Reading a nanobody interface through its mutants

The target is a bacterial OmpR/PhoB-type domain-containing protein: MSQLVTRQGKKITLKPREYELLEYLMRHAGQVVTRTMLLEDVWDFHFDPQTSVVESHISRLRSKIDRGFPVELLATIRGAGYRLGGD

The starting nanobody is: EVQLVESGGGVVQPGRSLRLSCAASGFTFSRYNMHWVRQAPGKGLEWIGNIFYFGIARYNPSLKSLVTISRDDSTNTLYLQMNSLRAEDTAIYYCARSEGGAIGLSEIDYWGKGTLVTVSS

The predicted pose of the binder on its target:
Amino acid sequence: MSQLVTRQGKKITLKPREYELLEYLMRHAGQVVTRTMLLEDVWDFHFDPQTSVVESHISRLRSKIDRGFPVELLATIRGAGYRLGGD
Amino acid sequence: EVQLVESGGGVVQPGRSLRLSCAASGFTFSRYNMHWVRQAPGKGLEWIGNIFYFGIARYNPSLKSLVTISRDDSTNTLYLQMNSLRAEDTAIYYCARSEGGAIGLSEIDYWGKGTLVTVSS
Repeated sequence: MSQLVTRQGKKITLKPREYELLEYLMRHAGQVVTRTMLLEDVWDFHFDPQTSVVESHISRLRSKIDRGFPVELLATIRGAGYRLGGD
Repeated sequence: EVQLVESGGGVVQPGRSLRLSCAASGFTFSRYNMHWVRQAPGKGLEWIGNIFYFGIARYNPSLKSLVTISRDDSTNTLYLQMNSLRAEDTAIYYCARSEGGAIGLSEIDYWGKGTLVTVSS
């Protein structure tokens, strides 16, 4: 699928893993996605890594899709995970 | 009843730009994902891209970044901006709807009737 993404007509350039993360979150739009789901389904990690790879990529993705826009789309749901779009 | 009505098609010269519109009715437009899909003469359906209800759009990588999808929830209208049109862009262009996390053609639940775009000198 394309790495080209726009929001309100503005082109947003994503690195490959950031795009894969976005695509996964969009497949679950409006639903909470856990850190474990992301590790397994986006990174193909089926073990408990000692890395902040999910958190780092969420932060970079949020800065690209939400920075400079009036509504923040990518939410952290404390104790549960992440959600793209409203509930 | 859900209705999707495309407009803006017609004959255009190569290299020109064209904006297609899709007027939506019969549902709460702002809660649905919308798609543009095209079918060239003698070919199968080609997904152009979609725009989710929250306004992020994704595109078919084969379309060279020459298209932009947008939506106006205040007028219940979906748009497709096409630039630098070529003869191979000649097709019937369809507006389509899906819900949830749908990102492919199999998730579309309603289709418009299409609008013909012919790119010809």

The site spans a target helix carrying Tyr19, Glu23, Met26 and Arg27, a strand around Thr6, and a nonpolar patch including Leu73 and Leu84. The nanobody meets it with CDR2 and a little of CDR3. All structures and outcomes here are computed predictions, not measurements. Target residues take three-letter names, nanobody residues are spelled out, and numbering is sequential along each chain. Each mutant is made from the template, the best design so far.

The first mutant changes phenylalanine 52 to isoleucine, glutamate 99 to arginine, glycine 100 to lysine and alanine 102 to glycine. Only the phenylalanine has steady partners, Met26 and Ala29. Binding is predicted to weaken greatly, and no reliable pose emerges to show why.

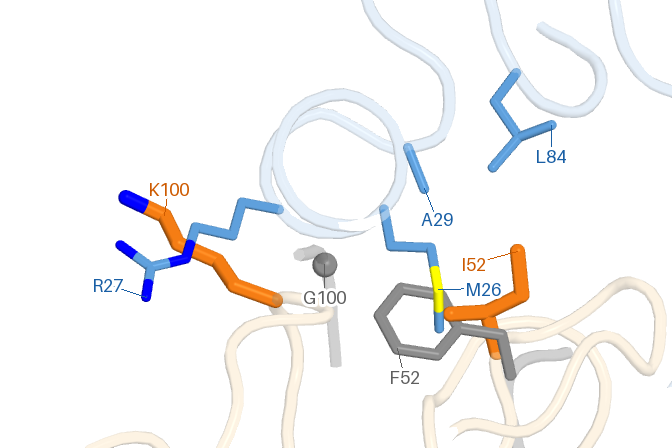
Phenylalanine 52 to isoleucine and glycine 100 to lysine, with old side chains gray, new ones orange, and target residues, including Met26 and Ala29, blue. These views use one predicted model apiece and draw its polar contacts as dashes; only those that persist from model to model count as bonds in the text.

Next come glycine 55 to threonine, alanine 57 to serine, arginine 58 to glutamate and tyrosine 59 to valine. This stretch hydrogen-bonds to Thr6, and its arginine forms a salt bridge with Glu23. The mutant falls far behind in the prediction and cannot be placed with confidence. Repulsion between the glutamate and Glu23 may contribute.

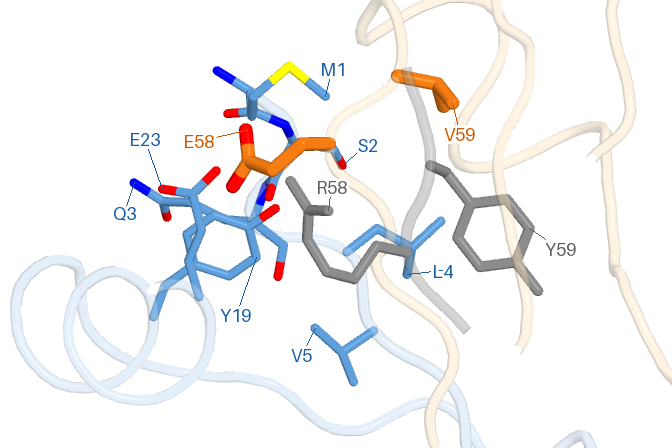
Arginine 58 to glutamate and tyrosine 59 to valine, laid onto the template's pose near target Leu4, Tyr19 and Glu23.

Another mutant combines tyrosine 53 to phenylalanine, phenylalanine 54 to leucine, alanine 57 to glutamine and arginine 58 to lysine, whose partners include Leu84, Thr6 and Glu23. It is predicted to destabilize the complex. The nanobody sits differently: position 53 takes over the nonpolar patch, 54 pairs with the Thr6 backbone, and 57 and 58 disengage, a plausible source of the loss.

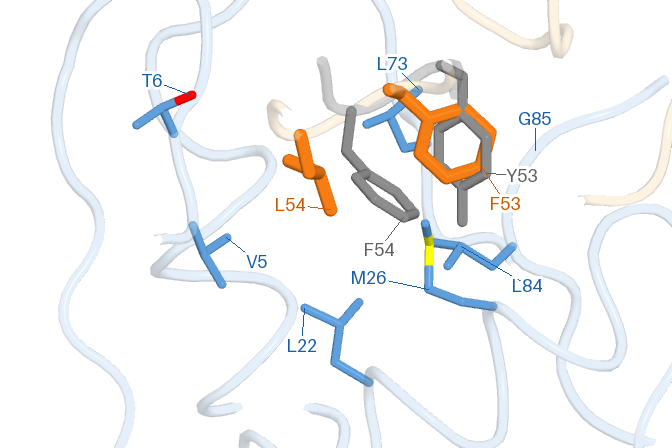
Phenylalanine 54 to leucine and tyrosine 53 to phenylalanine near target Thr6, Leu73 and Leu84, with the template laid onto the new pose.

Phenylalanine 54 to leucine is then made alone, replacing a ring that rests on Ala29, Leu73, Leu84 and Gly85. The modelled interaction gets much weaker, leaving no dependable pose. The patch seems to need a broad ring as well as hydrophobicity.

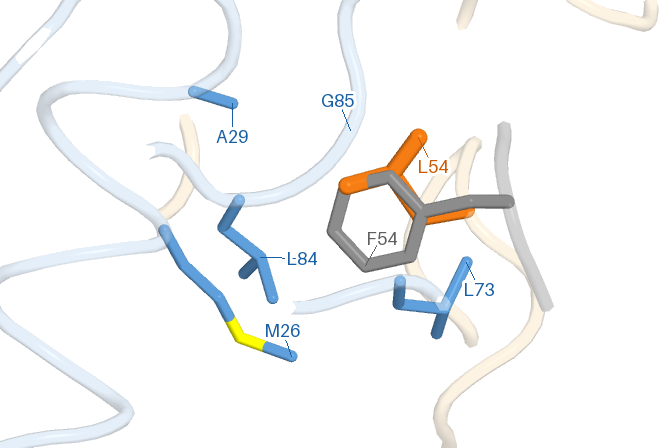
Phenylalanine 54 to leucine beside target Leu73, Leu84 and Gly85.

Arginine 58 to tryptophan replaces a residue that bonds to Tyr19 and Glu23 and touches Met26. It is predicted to strengthen binding, and the mutant becomes the template. The indole keeps a hydrogen bond to Tyr19 and covers Val5, Leu22, Glu23 and Met26, so added packing apparently outweighs the lost salt bridge here.

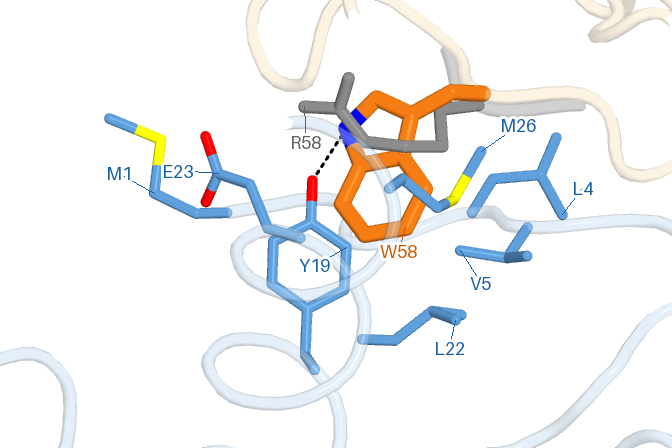
Arginine 58 to tryptophan among target Val5, Tyr19, Glu23 and Met26.

Glycine 101 to glutamate adds a side chain where the nanobody only grazes Met26 and Arg27. This is expected to reduce affinity sharply. The glutamate lies against both but forms no salt bridge, so partly burying its charge may be the cost.

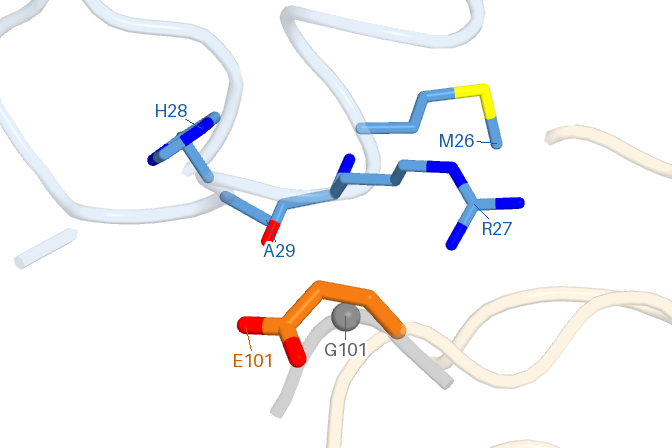
Glycine 101 to glutamate beside target Met26 and Arg27.

The next mutant takes phenylalanine 52 to methionine, glycine 100 to lysine, glycine 101 to glutamine and leucine 105 to methionine. Of these, only the phenylalanine makes firm contact, with Met26 and Ala29. The mutant comes out ahead in the prediction, and all four mutations are carried forward. Glutamine 101 meets Arg27 and His28 and hydrogen-bonds to the Ala29 backbone, while tyrosine 53 gains bonds to the backbones of Gly30 and Gly85. Methionine 52 stays on Met26, positions 100 and 105 touch little or nothing, and tryptophan 58 loses its Tyr19 bond. The new hydrogen bonds may explain the gain, though no single mutation can be credited.

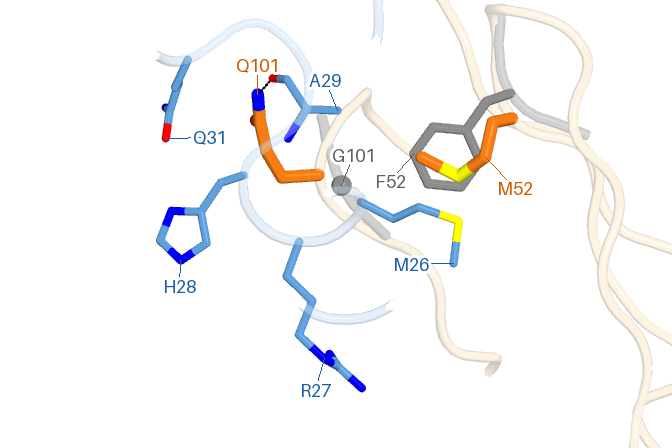
Glycine 101 to glutamine and phenylalanine 52 to methionine along target Met26, Arg27, His28 and Ala29.

Phenylalanine 54 to proline alters the residue lying on Leu73, Leu84 and Gly85. It is predicted to destabilize the complex severely, and the pose becomes uncertain. Proline offers no aromatic face and may also distort the loop.

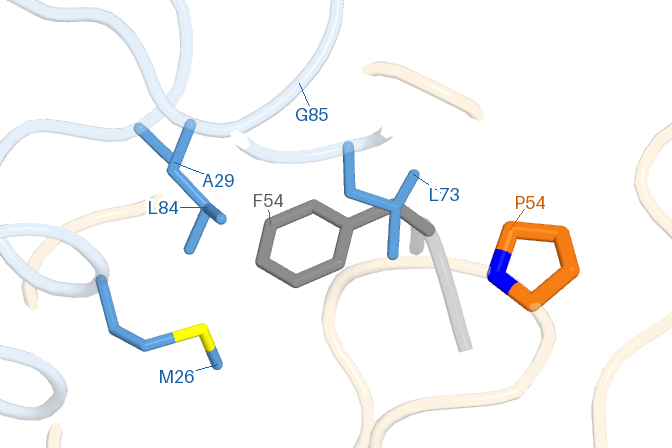
Phenylalanine 54 to proline near target Leu73, Leu84 and Gly85.

Glutamine 101 to phenylalanine exchanges the partner of Arg27, His28 and Ala29. Predicted binding is about unchanged, so glutamine stays. The ring settles on Glu23, Met26 and Arg27, while the Ala29 bond and both bonds from tyrosine 53 disappear. New packing seems to offset lost hydrogen bonds.

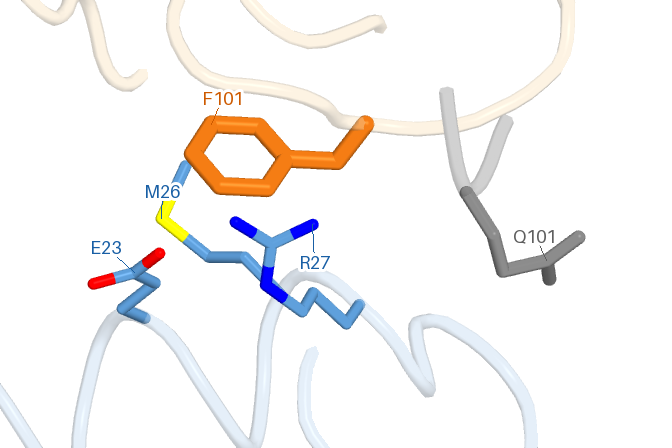
Glutamine 101 to phenylalanine near target Glu23, Met26 and Arg27, with the template laid onto the new pose.

Tryptophan 58 to arginine returns the starting residue to a spot touching Val5, Tyr19, Glu23 and Met26. The modelled interaction gets much stronger, making this the template. The Glu23 salt bridge and Tyr19 hydrogen bond return, and phenylalanine 54 and isoleucine 56 both gain contact with Met26. The preference at 58 has reversed, perhaps because the four intervening mutations seat the loop in a way that suits arginine better.

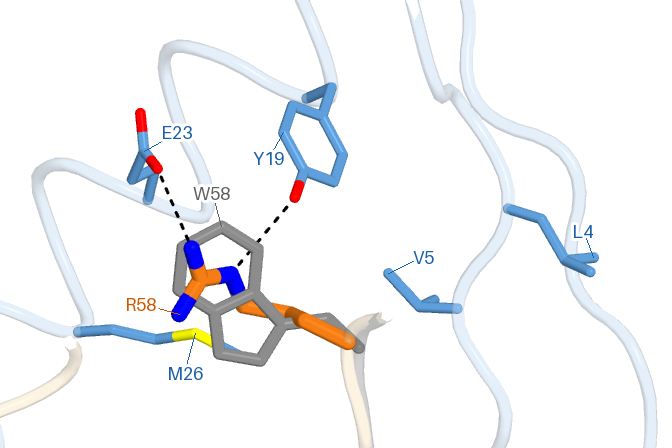
Tryptophan 58 to arginine beside target Tyr19, Glu23 and Met26.

Isoleucine 56 to leucine reshapes a side chain nestled among Val5, Arg7, Met26, Ile65 and Leu73. The mutant comes out roughly level in the prediction and is not kept. Leucine retains those partners and adds Leu22, though some packing slips elsewhere, suggesting that either isomer fits.

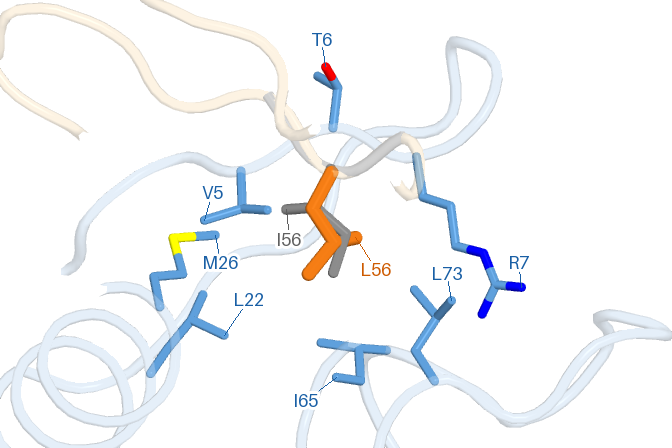
Isoleucine 56 to leucine among target Val5, Leu22, Ile65 and Leu73.

Methionine 52 to valine, alanine 57 to tyrosine, glutamine 101 to methionine and glutamate 107 to glycine follow together. The first three contact Met26, Thr6 and Arg27 through Ala29, and the glutamate brushes Arg27. Expected affinity drops steeply, with no trustworthy pose. One possibility is that tyrosine crowds the backbone pairing with Thr6.

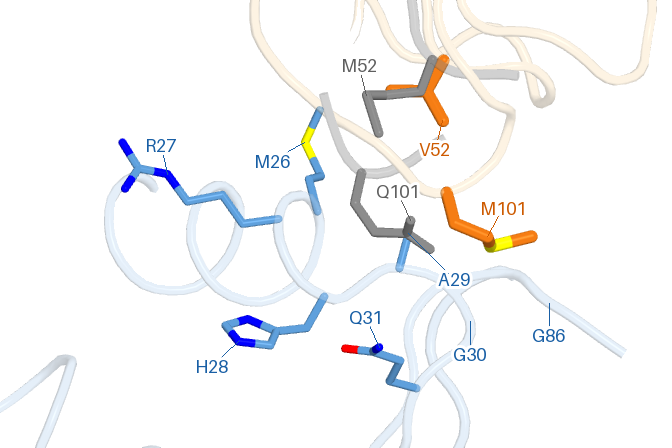
Glutamine 101 to methionine and methionine 52 to valine near target Met26, Arg27 and Ala29.

Another set takes phenylalanine 54 to tyrosine, arginine 58 to tyrosine, tyrosine 59 to histidine and glutamate 107 to aspartate. The old residues engage the nonpolar patch, Glu23, Thr6 and, faintly, Arg27. These mutations are predicted to weaken binding greatly. No clear pose remains, possibly because several anchors change at once.

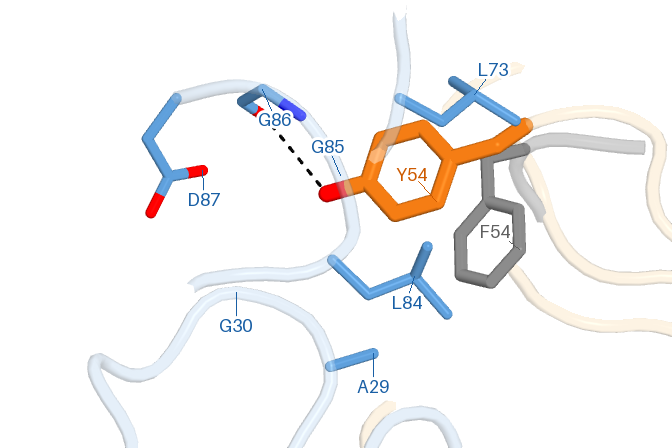
Phenylalanine 54 to tyrosine beside target Leu73, Leu84 and Gly85.

Next are methionine 52 to phenylalanine, tyrosine 53 to phenylalanine, glutamine 101 to glycine and alanine 102 to glycine. The methionine touches Met26, the tyrosine and glutamine bond to Gly85 and Ala29, and the alanine has no steady partner. This mutant comes out behind in the prediction. Packing at 52 and 53 survives, but both hydrogen bonds vanish, which likely contributes.

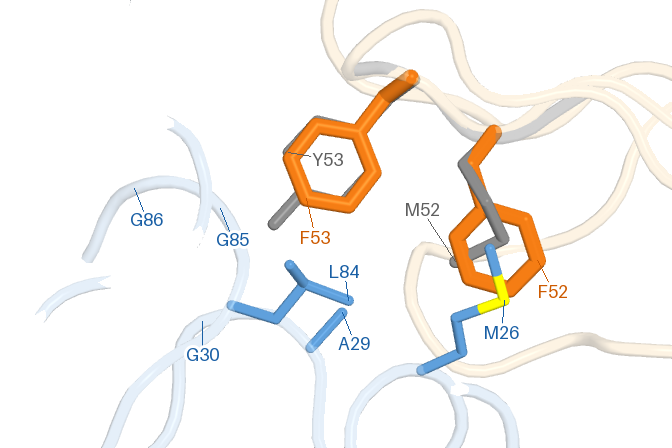
Tyrosine 53 to phenylalanine and methionine 52 to phenylalanine near target Met26, Ala29 and Gly85.

Phenylalanine 54 to leucine recurs on the current template, where the ring covers Met26, Leu73, Leu84 and Gly85. It is expected to reduce affinity. Leucine holds the patch this time but misses Met26, and tyrosine 53 lets go of Gly85. The larger ring may both fill the site and position its neighbour.

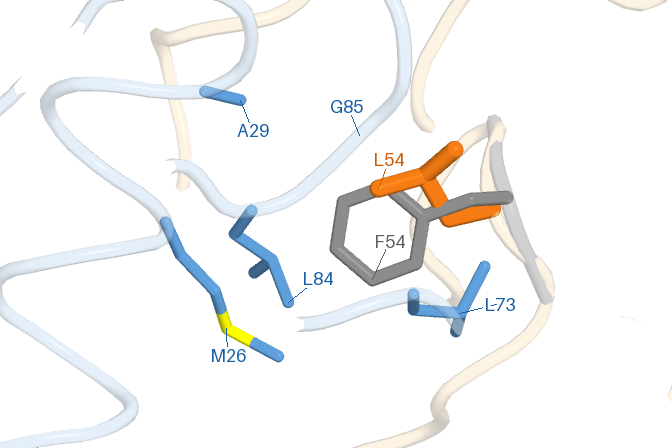
Phenylalanine 54 to leucine among target Met26, Leu73 and Leu84.

Phenylalanine 54 to arginine comes with glycine 55 to glutamate, tyrosine 59 to asparagine and lysine 100 to glycine. The aromatics contact the nonpolar patch and Thr6, while the other two skim the target. The modelled interaction gets far weaker and has no settled pose. A charge facing Leu73 and Leu84 is one likely cause.

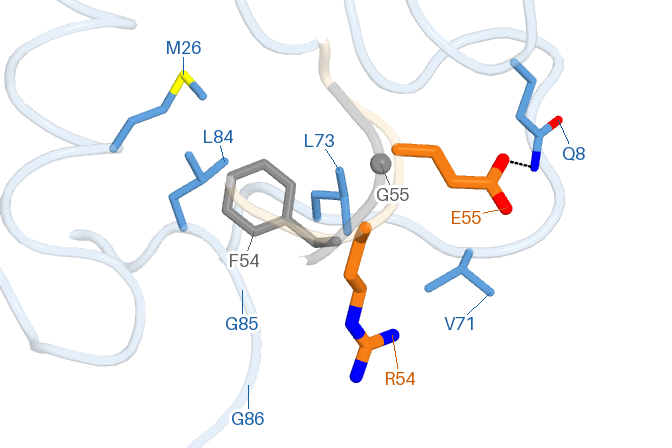
Phenylalanine 54 to arginine and glycine 55 to glutamate near target Gln8, Leu73 and Leu84.

Arginine 31 to serine joins methionine 52 to phenylalanine, lysine 100 to glycine and glutamine 101 to glycine. Only the methionine and glutamine make firm contacts, spanning Met26 to Ala29. The set is predicted to destabilize the complex greatly. Phenylalanine 52 reaches Met26 and Ala29, but position 101 nearly disengages and tyrosine 53 loses Gly85, again suggesting that this rim of the site matters.

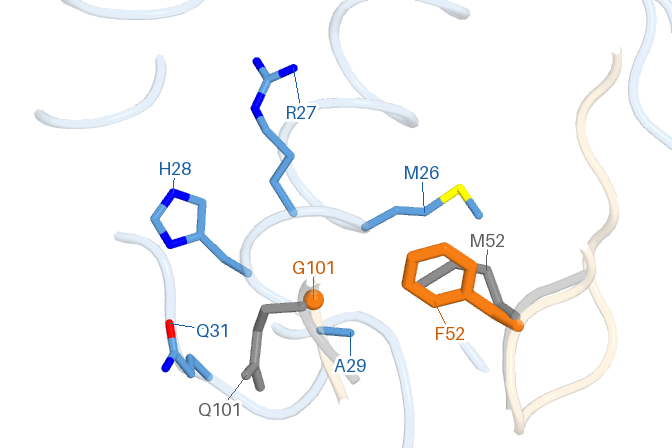
Glutamine 101 to glycine and methionine 52 to phenylalanine along target Met26, Arg27, His28 and Ala29.

Methionine 52 to valine, made alone, shortens a side chain resting on Met26. Predicted binding holds about steady, and the template stands. Valine still reaches Met26, so the earlier loss with this mutation probably involves its companions.

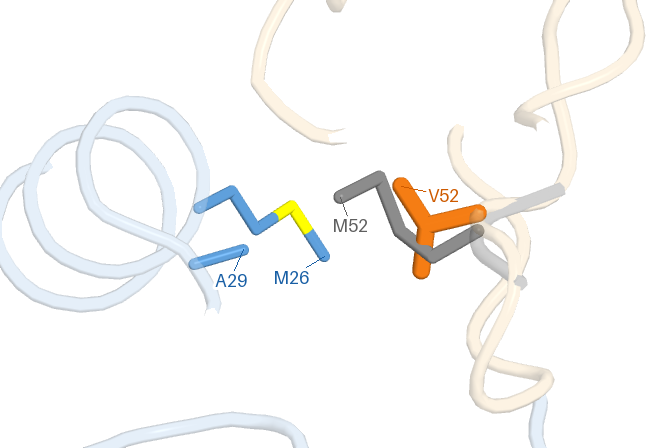
Methionine 52 to valine beside target Met26 and Ala29.

The best design overall, far ahead of the start in the prediction and with a confidently modelled interface, carries methionine 52, lysine 100, glutamine 101 and methionine 105: EVQLVESGGGVVQPGRSLRLSCAASGFTFSRYNMHWVRQAPGKGLEWIGNIMYFGIARYNPSLKSLVTISRDDSTNTLYLQMNSLRAEDTAIYYCARSEKQAIGMSEIDYWGKGTLVTVSS

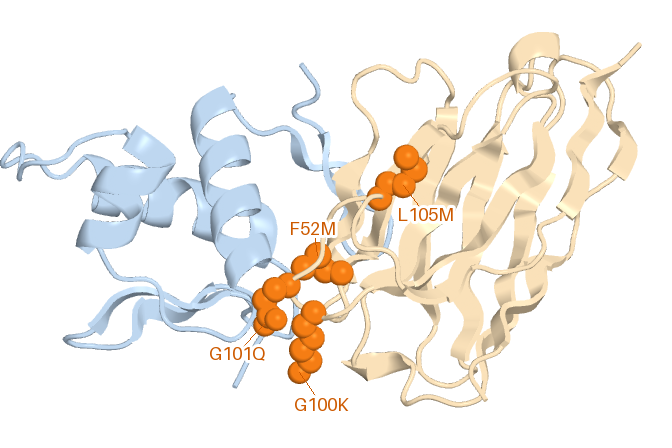
The whole final complex, with the target pale blue, the nanobody pale orange and side chains that differ from the start as orange spheres.

The predictions favor an interface carried by CDR2: phenylalanine 54 over Leu73 and Leu84, isoleucine or leucine at 56, and methionine or valine at 52 against Met26. Around this nonpolar core they favor tyrosine 53 bonding to Gly85 and, in the final setting, arginine 58 pairing with Glu23 and Tyr19. Alanine 57 and tyrosine 59 hold Thr6, although they, like tyrosine 53, are never changed alone. In CDR3, glutamine or phenylalanine at 101 suits the helix end, alongside isoleucine 103. The changes to avoid are leucine or proline at 54, glutamate at 101, and replacing several CDR2 anchors at once.